# Comparing antibody Fv variants against an S1 motif domain

The starting design is an antibody Fv that sits across the S1 motif domain of Koribacter versatilis polyribonucleotide nucleotidyltransferase. VH mostly covers the target's strands, while VL meets its charged loops.

Target: GKTYLGTVTRLADFGAFVEILPGTDGLLHISEVAEHRIKDVKDELHEGDQVLVKVLAVDGNRIKLSRK

Starting design: VH: EVQLVQSGAEVKKPGSSVKVSCKASGGSFRYSAISWVRQAPGQGLEWMGGILTFFLTTNYAQKFQGRVTITADESTSTAYMELSSLRSEDTAVYYCARQPAKPEKQEYPSWGQGTLVTVSS VL: NFMLTQPHSVSESPGKTVTISCTRSSGSISGDFVYWYQQRPGSAPTTVIYRDTERASGVPDRFSGSIDSSSNSASLTISGLKTEDEADYYCQSYDNDKDIYVFGGGTKLTVL

Folding the sequences together gives this model.
């Protein structure tokens, strides 16, 4: 449940990858990008953007993120 | 540029299981979505399910729920699809397809060569 | 769940133009990206159009994708038709409500 100021490092049709700490990234799935429905992640996020994200789950080094 | 190489053809008996592998090279496996799609003889493409390799999060078509298991192994860059309780109507070519993430040169899906699974007694 | 409906077959002469339709049964076609795949006999599918209108690398510019919101359909248009274009073509989209992929039934293109 912690919130981080992360940096968007990769974009895909299914979401964005966000580095929340040095060497640590998580997936911000397209369904978690905004309260409203998103067609294209690139309408909301760009590589290099700084975004506030909440950690939904951690499984080892696999981190699930949300902007909701 | 990204290649997906699948395991070889299999002949199976009804009631058994099959596990098809899909090895990715030339791209970042960790940041991929891998789908499994089958095609029965003379028929169209049918989506079975997929996996987000970063989380190993799976989603399955309702038709295959309970019979299909999709997994991935980051250390070998290989995804797997296992279909259980095989029936003759499961005879098909099984494909994997990979949706990449930027920054990769390719922004659209790559397809594996297909794996023929024949279910007969 | 929505379905994507394609004509079973289309045919046209070399040098002419053909359009393959892909009609979505519910929800808006423009609300989710449409992809087009080409499958030659005995071969795996390959991507020709992604994200509604973008051509995959190496695909000639005579292939184009489009969206028509009024008919709730996507189209693949092939101009300057060549015999090597003879193949099956599939549209595909994403059912965001069910988190699943949906394929059209496929269209066999014959070039006579």
């Amino acid at each position: 449940g912690k919130t981080y100021l992360g940096t968007v490092t990769r974009l895909a049709d299914f979401g964005a990858f966000v580095e929340i700490l040095p060497g640590t990234d998580g997936l911000l799935h397209i369904s978690e990008v905004a309260e409203h429905r998103i067609k294209d992640v690139k309408d909301e996020l760009h590589e290099g953007d700084q975004v506030l994200v909440k950690v939904l789950a951690v499984d080892g080094n696999r981190i699930k993120l949300s902007r909701k | 540029e990204v290649q997906l190489v699948q395991s070889g053809a299999e002949v199976k008996k009804p009631g058994s299981s099959v596990k098809v592998s899909c090895k990715a090279s030339g791209g970042s496996f960790r940041y991929s979505a891998i789908s499994w799609v089958r095609q029965a003889p003379g028929q169209g493409l049918e989506w079975m399910g997929g996996i987000l390799t970063f989380f190993l999060t799976t989603n399955y078509a309702q038709k295959f729920q309970g019979r299909v298991t999709i997994t991935a192994d980051e250390s070998t860059s290989t995804a797997y699809m296992e279909l259980s309780s095989l029936r003759s109507e499961d005879t098909a070519v099984y494909y994997c397809a990979r949706q990449p993430a930027k920054p990769e040169k390719q922004e659209y899906p790559s397809w594996g060569q297909g794996t023929l699974v024949t279910v007969s007694s | 769940n929505f379905m994507l409906t394609q004509p079973h077959s289309v045919s046209e002469s070399p040098g002419k133009t053909v359009t393959i339709s892909c009609t979505r049964s519910s929800g808006s076609i423009s609300g989710d990206f449409v992809y087009w795949y080409q499958q030659r006999p005995g071969s795996a599918p390959t991507t020709v159009i992604y994200r509604d209108t973008e051509r995959a690398s190496g695909v000639p510019d005579r292939f184009s994708g489009s969206i028509d919101s009024s008919s709730n359909s996507a189209s693949l248009t092939i101009s300057g038709l060549k015999t090597e274009d003879e193949a099956d073509y599939y549209c595909q989209s994403y059912d965001n409500d069910k988190d699943i992929y949906v394929f059209g039934g496929g269209t066999k293109l014959t070039v006579l």

Numbering runs sequentially along each chain, and residues without a VH or VL label belong to the target. VH Phe54 lies against Phe17 and Leu27, and VH Lys102 makes a backbone-to-backbone hydrogen bond with Leu11. VL forms salt bridges with Asp13, Arg37, Lys39 and Asp40. All structures and binding changes here come from computational prediction, with nothing measured at the bench.

## 1. VH K102L/P103D

VH Lys102 touches Leu11 and lies near the similarly charged Lys42, while VH Pro103 rests on Arg10. Predicted affinity rises, and this candidate becomes the parent sequence. The leucine keeps the backbone bond and contacts Leu11, Ala12 and Lys42, and the aspartate forms a salt bridge with Arg10. Either the added packing or the charge pairing could be responsible.

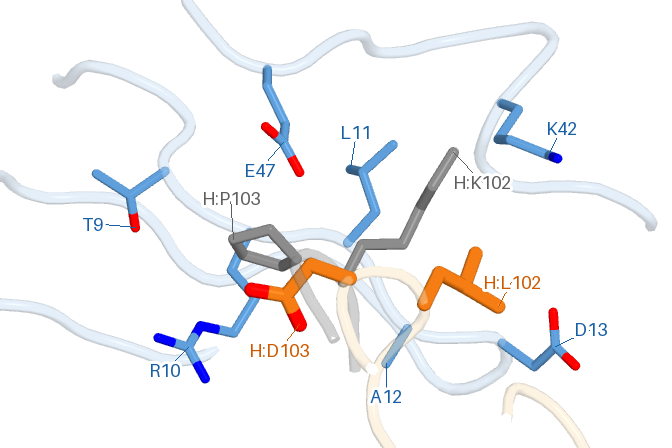
VH K102L/P103D, with old side chains in gray, new ones in orange, and target residues including Arg10, Leu11 and Lys42 in blue. In every panel, a dashed line is a polar contact in that particular model; the text counts only contacts that most of the models share.

## 2. VL S30N

VL Ser30 has a backbone hydrogen bond to Lys39. With asparagine, predicted affinity is essentially unchanged, so the parent sequence stays. A second hydrogen bond to Lys39 appears but seems to add little.

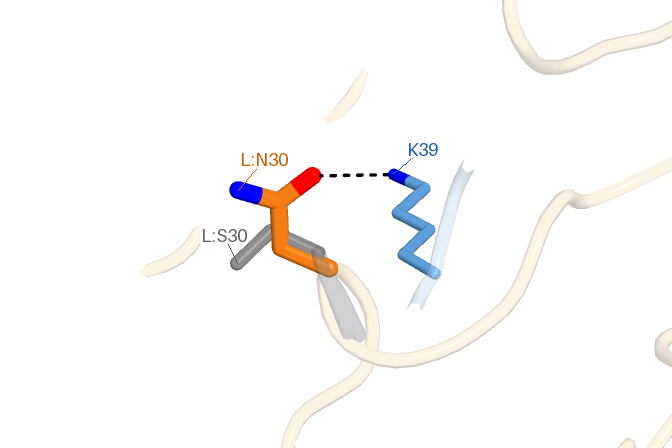
VL S30N beside target Lys39.

## 3. VH L102K/D103K

VH Leu102 contacts Leu11, Ala12 and Lys42, and VH Asp103 pairs with Arg10. The double lysine is a poorer predicted binder. VH Lys102 gains salt bridges to Asp13 and Asp40, but the Arg10 pairing disappears, as does the bridge from VL Arg51 to Asp40. Those losses may outweigh the gains.

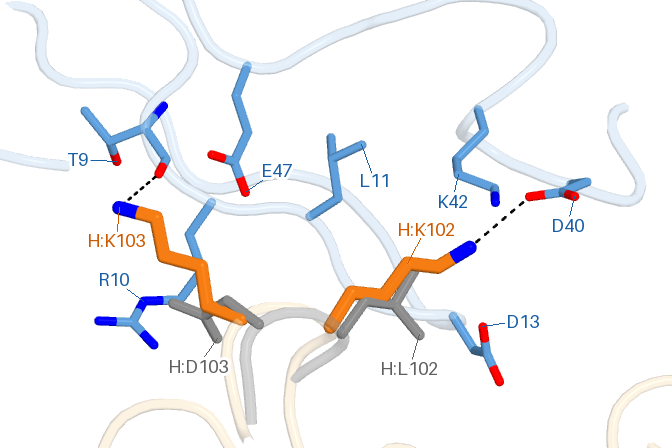
VH L102K/D103K with target Arg10, Asp13, Asp40 and Glu47.

## 4. VH S32L

VH Ser32 only grazes Phe14. Predicted affinity holds about level, and the mutation is not kept. Leucine makes equally little contact, suggesting that extra bulk here goes unused.

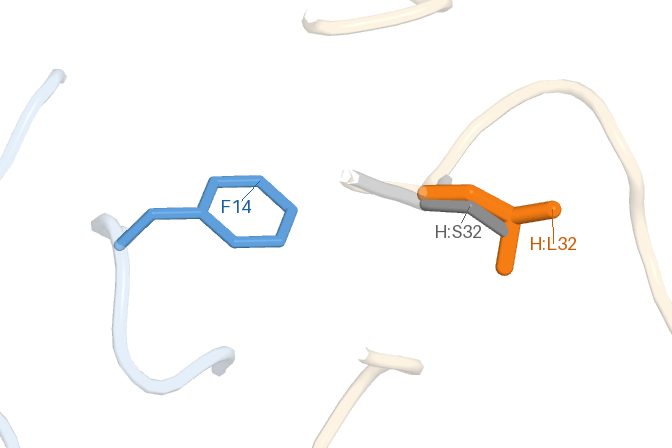
VH S32L near target Phe14.

## 5. VH R30T/VL D52Q

VH Arg30 forms a salt bridge with Asp25, and VL Asp52 forms one with Lys39. Predicted affinity falls. Threonine finds no stable contact and glutamine only brushes Lys39, so one or both charge pairs probably matter.

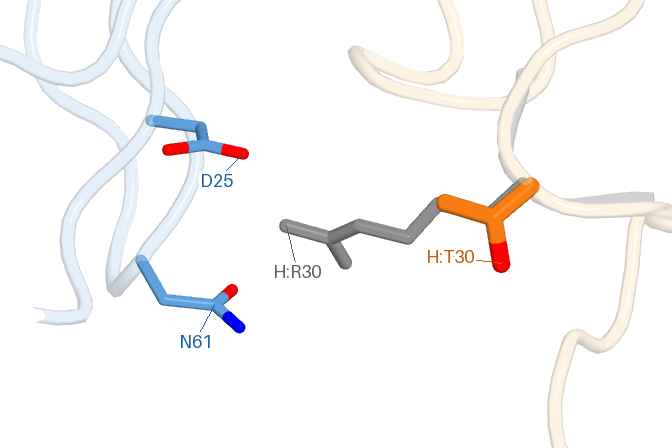
VH R30T with target Asp25 and Asn61.

## 6. VH A101E/VL D52W

In the parent sequence, VH Ala101 rests against Arg10 and VL Asp52 pairs with Lys39. This candidate is a far poorer predicted binder. It cannot be placed reliably on the target, so there are no contacts to explain the drop.

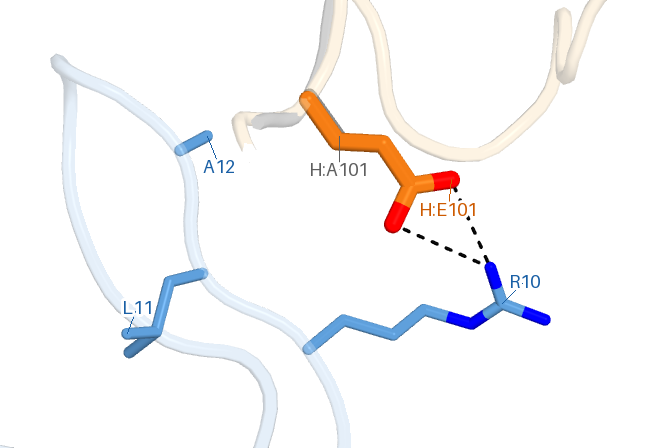
VH A101E with target Arg10, Leu11 and Ala12.

## 7. VL F33P

The ring of VL Phe33 lies against Lys39 and Asp40. With proline, predicted affinity falls. The new residue hardly reaches Lys39, although VH Glu107 gains a salt bridge to Lys42. Lost packing is the likely cause, and proline may also constrain the loop.

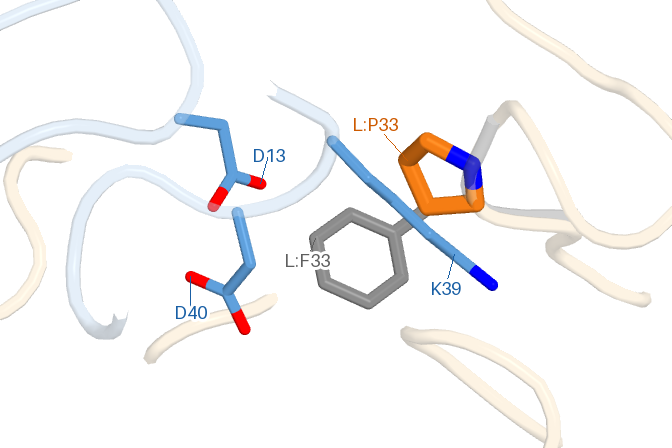
VL F33P with target Asp13, Lys39 and Asp40.

## 8. VH F55L

VH Phe55 contacts Arg62, Ile63 and Lys64 along a strand. Predicted affinity rises sharply, and the mutation joins the parent sequence. Leucine keeps Arg62 and Lys64 but trades Ile63 for Leu27. Its branched side chain may fit this surface better than a broad, flat ring.

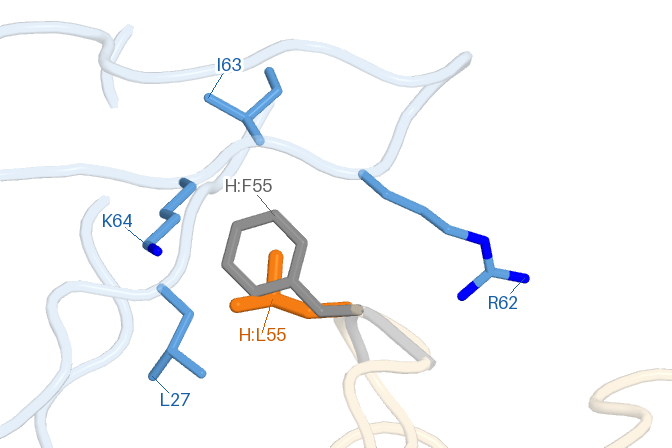
VH F55L among target Leu27, Arg62, Ile63 and Lys64.

## 9. VH D103E/VL F33E

VH Asp103 pairs with Arg10, while VL Phe33 covers Lys39 and Asp40. The result is a much poorer predicted binder. VH Glu103 preserves the salt bridge, but VL Glu33 puts negative charge beside Asp40, which loses its bridge to VL Arg51. Repulsion is a plausible cause, though neither mutation is tested alone.

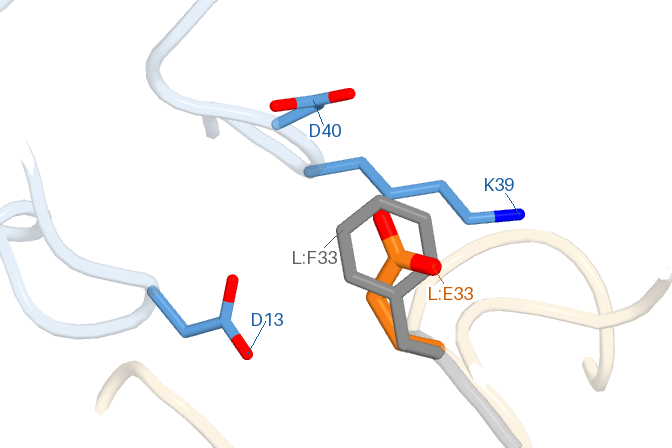
VL F33E with target Asp13, Lys39 and Asp40.

## 10. VH L55A/L102G

VH Leu55 touches Leu27, Arg62 and Lys64, and VH Leu102 touches Leu11, Ala12 and Lys42. Shortening both lowers predicted affinity. Alanine reaches only Lys64, and glycine keeps only the backbone bond to Leu11, suggesting that side-chain packing counts at one or both sites.

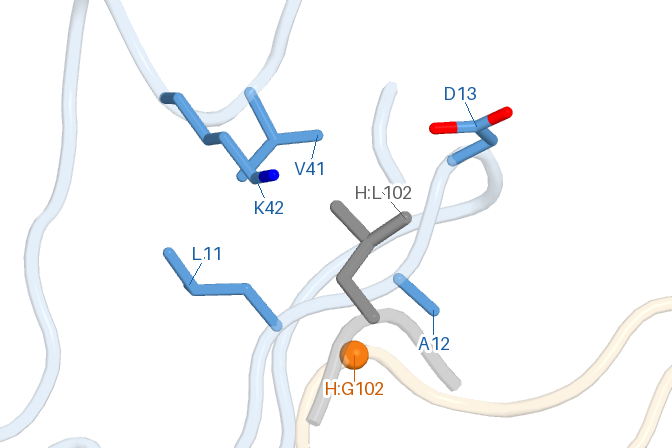
VH L102G with target Leu11, Ala12 and Lys42.

## 11. VH L52I/T53L

VH Leu52 sits against Phe14, and VH Thr53 has a backbone hydrogen bond to Arg62. This candidate is a better predicted binder, so both mutations are carried forward. The same contacts persist, leaving the gain unexplained.

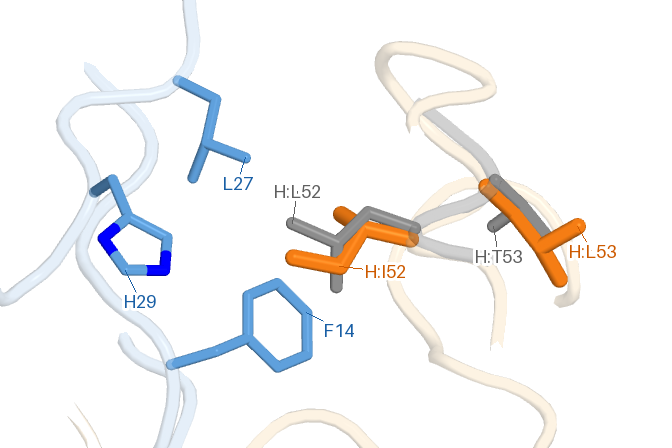
VH L52I/T53L with target Phe14, Leu27 and His29.

## 12. VH L56G/D103S

VH Leu56 leans on Arg62, and VH Asp103 pairs with Arg10. Predicted affinity falls. Both replacements make only glancing contact, and Arg62 also loses its backbone hydrogen bonds with VH Leu53 and VH Phe54 and its salt bridge with VH Glu74. A looser hold on either arginine could account for this.

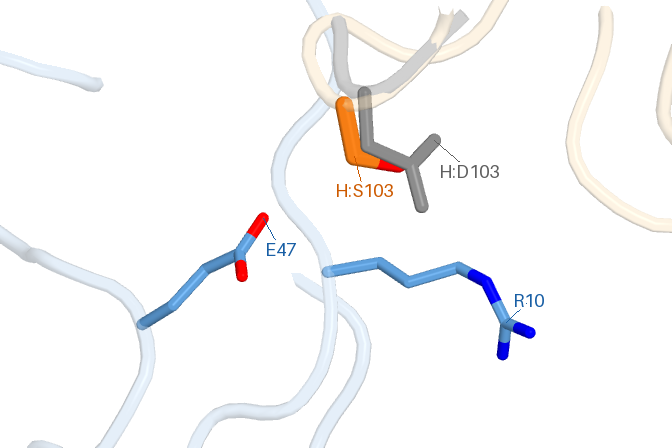
VH D103S with target Arg10 and Glu47.

## 13. VL D32Y

VL Asp32 forms a salt bridge with Arg37. With tyrosine, predicted affinity rises, giving a new parent sequence. The ring lies against Arg37, and nearby contacts shift. VL Phe33 and VL Asn96 reach Asp13, the latter giving up a bond to Ile38, while VL Asp97 trades its Arg37 bridge for contact with Ser31. Aromatic packing on arginine, this rearrangement, or both may outweigh the lost charge pairs.

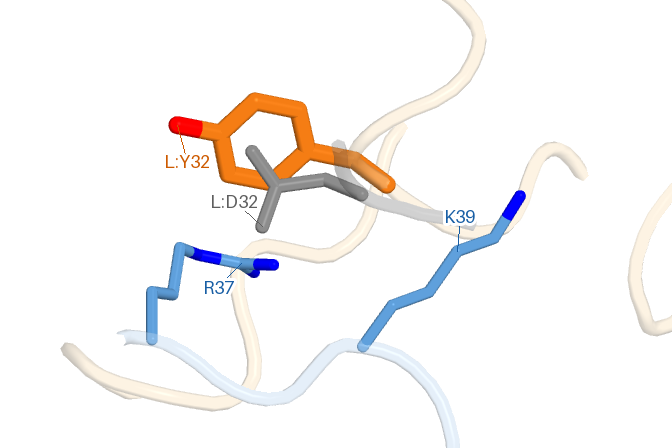
VL D32Y beside target Arg37 and Lys39.

## 14. VL F33S/N96R

VL Phe33 covers Asp13, Lys39 and Asp40. VL Asn96 touches Ile30 and hydrogen-bonds to Arg37 and the backbones of Asp13 and Lys39. Predicted affinity falls steeply. Serine only skims Lys39, and VL Arg96 loses the Arg37 bond while keeping the other contacts. Nearby salt bridges also change. Given candidate 7, losing the ring probably contributes.

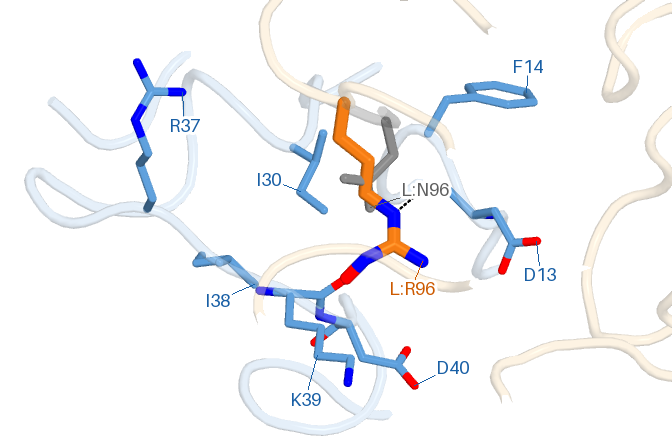
VL N96R with target Asp13, Ile30, Arg37 and Lys39.

## 15. VL Y32Q/D99L

VL Tyr32 rests on Arg37, and VL Asp99 touches and hydrogen-bonds to His29. This pair makes a far poorer predicted binder. Glutamine only brushes Lys39 and leucine scarcely meets His29, while Arg37 also loses its bonds to VL Gly31 and VL Asp95. Disruption at either site could explain the decline.

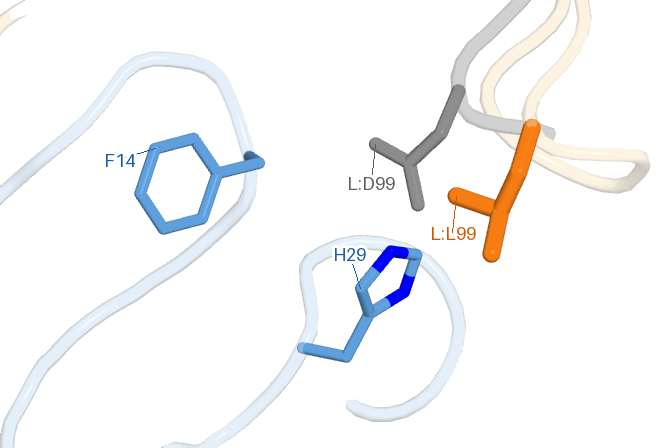
VL D99L with target Phe14 and His29.

## What this target wants from a binder

Candidate 13 is the best overall and a far better predicted binder than the start. It carries VH L52I/T53L/F55L/K102L/P103D and VL D32Y.

Final design: VH: EVQLVQSGAEVKKPGSSVKVSCKASGGSFRYSAISWVRQAPGQGLEWMGGIILFLLTTNYAQKFQGRVTITADESTSTAYMELSSLRSEDTAVYYCARQPALDEKQEYPSWGQGTLVTVSS VL: NFMLTQPHSVSESPGKTVTISCTRSSGSISGYFVYWYQQRPGSAPTTVIYRDTERASGVPDRFSGSIDSSSNSASLTISGLKTEDEADYYCQSYDNDKDIYVFGGGTKLTVL

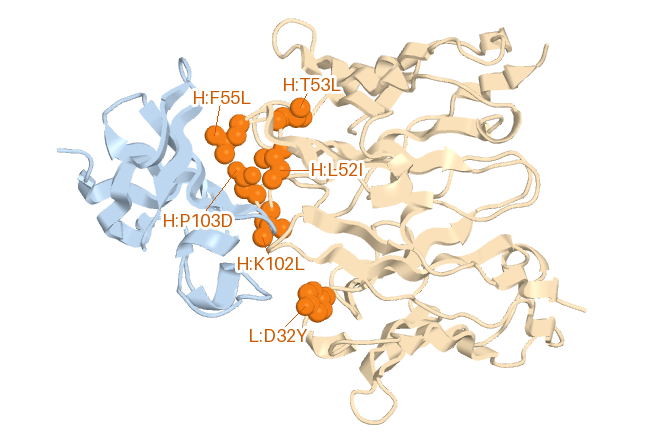
The final complex, with the target in pale blue, the binder in pale orange, and side chains that differ from the start as orange spheres.

On the VH side, the predictions favor hydrophobic residues from VH 52 to 56 covering Phe14, Phe17, Leu27 and Arg62. The clearest preference is for leucine at VH 55. They also favor leucine at VH 102 and aspartate at VH 103 facing Arg10, although these, like VH Ile52 and VH Leu53, are supported only by paired mutations.

Against the charged loops, the predictions favor aromatic rings at VL 32 and 33. Paired mutations also suggest keeping VH Arg30 opposite Asp25, VL Asp52 opposite Lys39, and the hydrogen bonds of VL Asn96 and VL Asp99.

The predictions argue against trimming the packing leucines to alanine or glycine, removing the VL Phe33 ring, or placing an acid there beside Asp40. An extra hydrogen bond or salt bridge does not guarantee higher predicted affinity.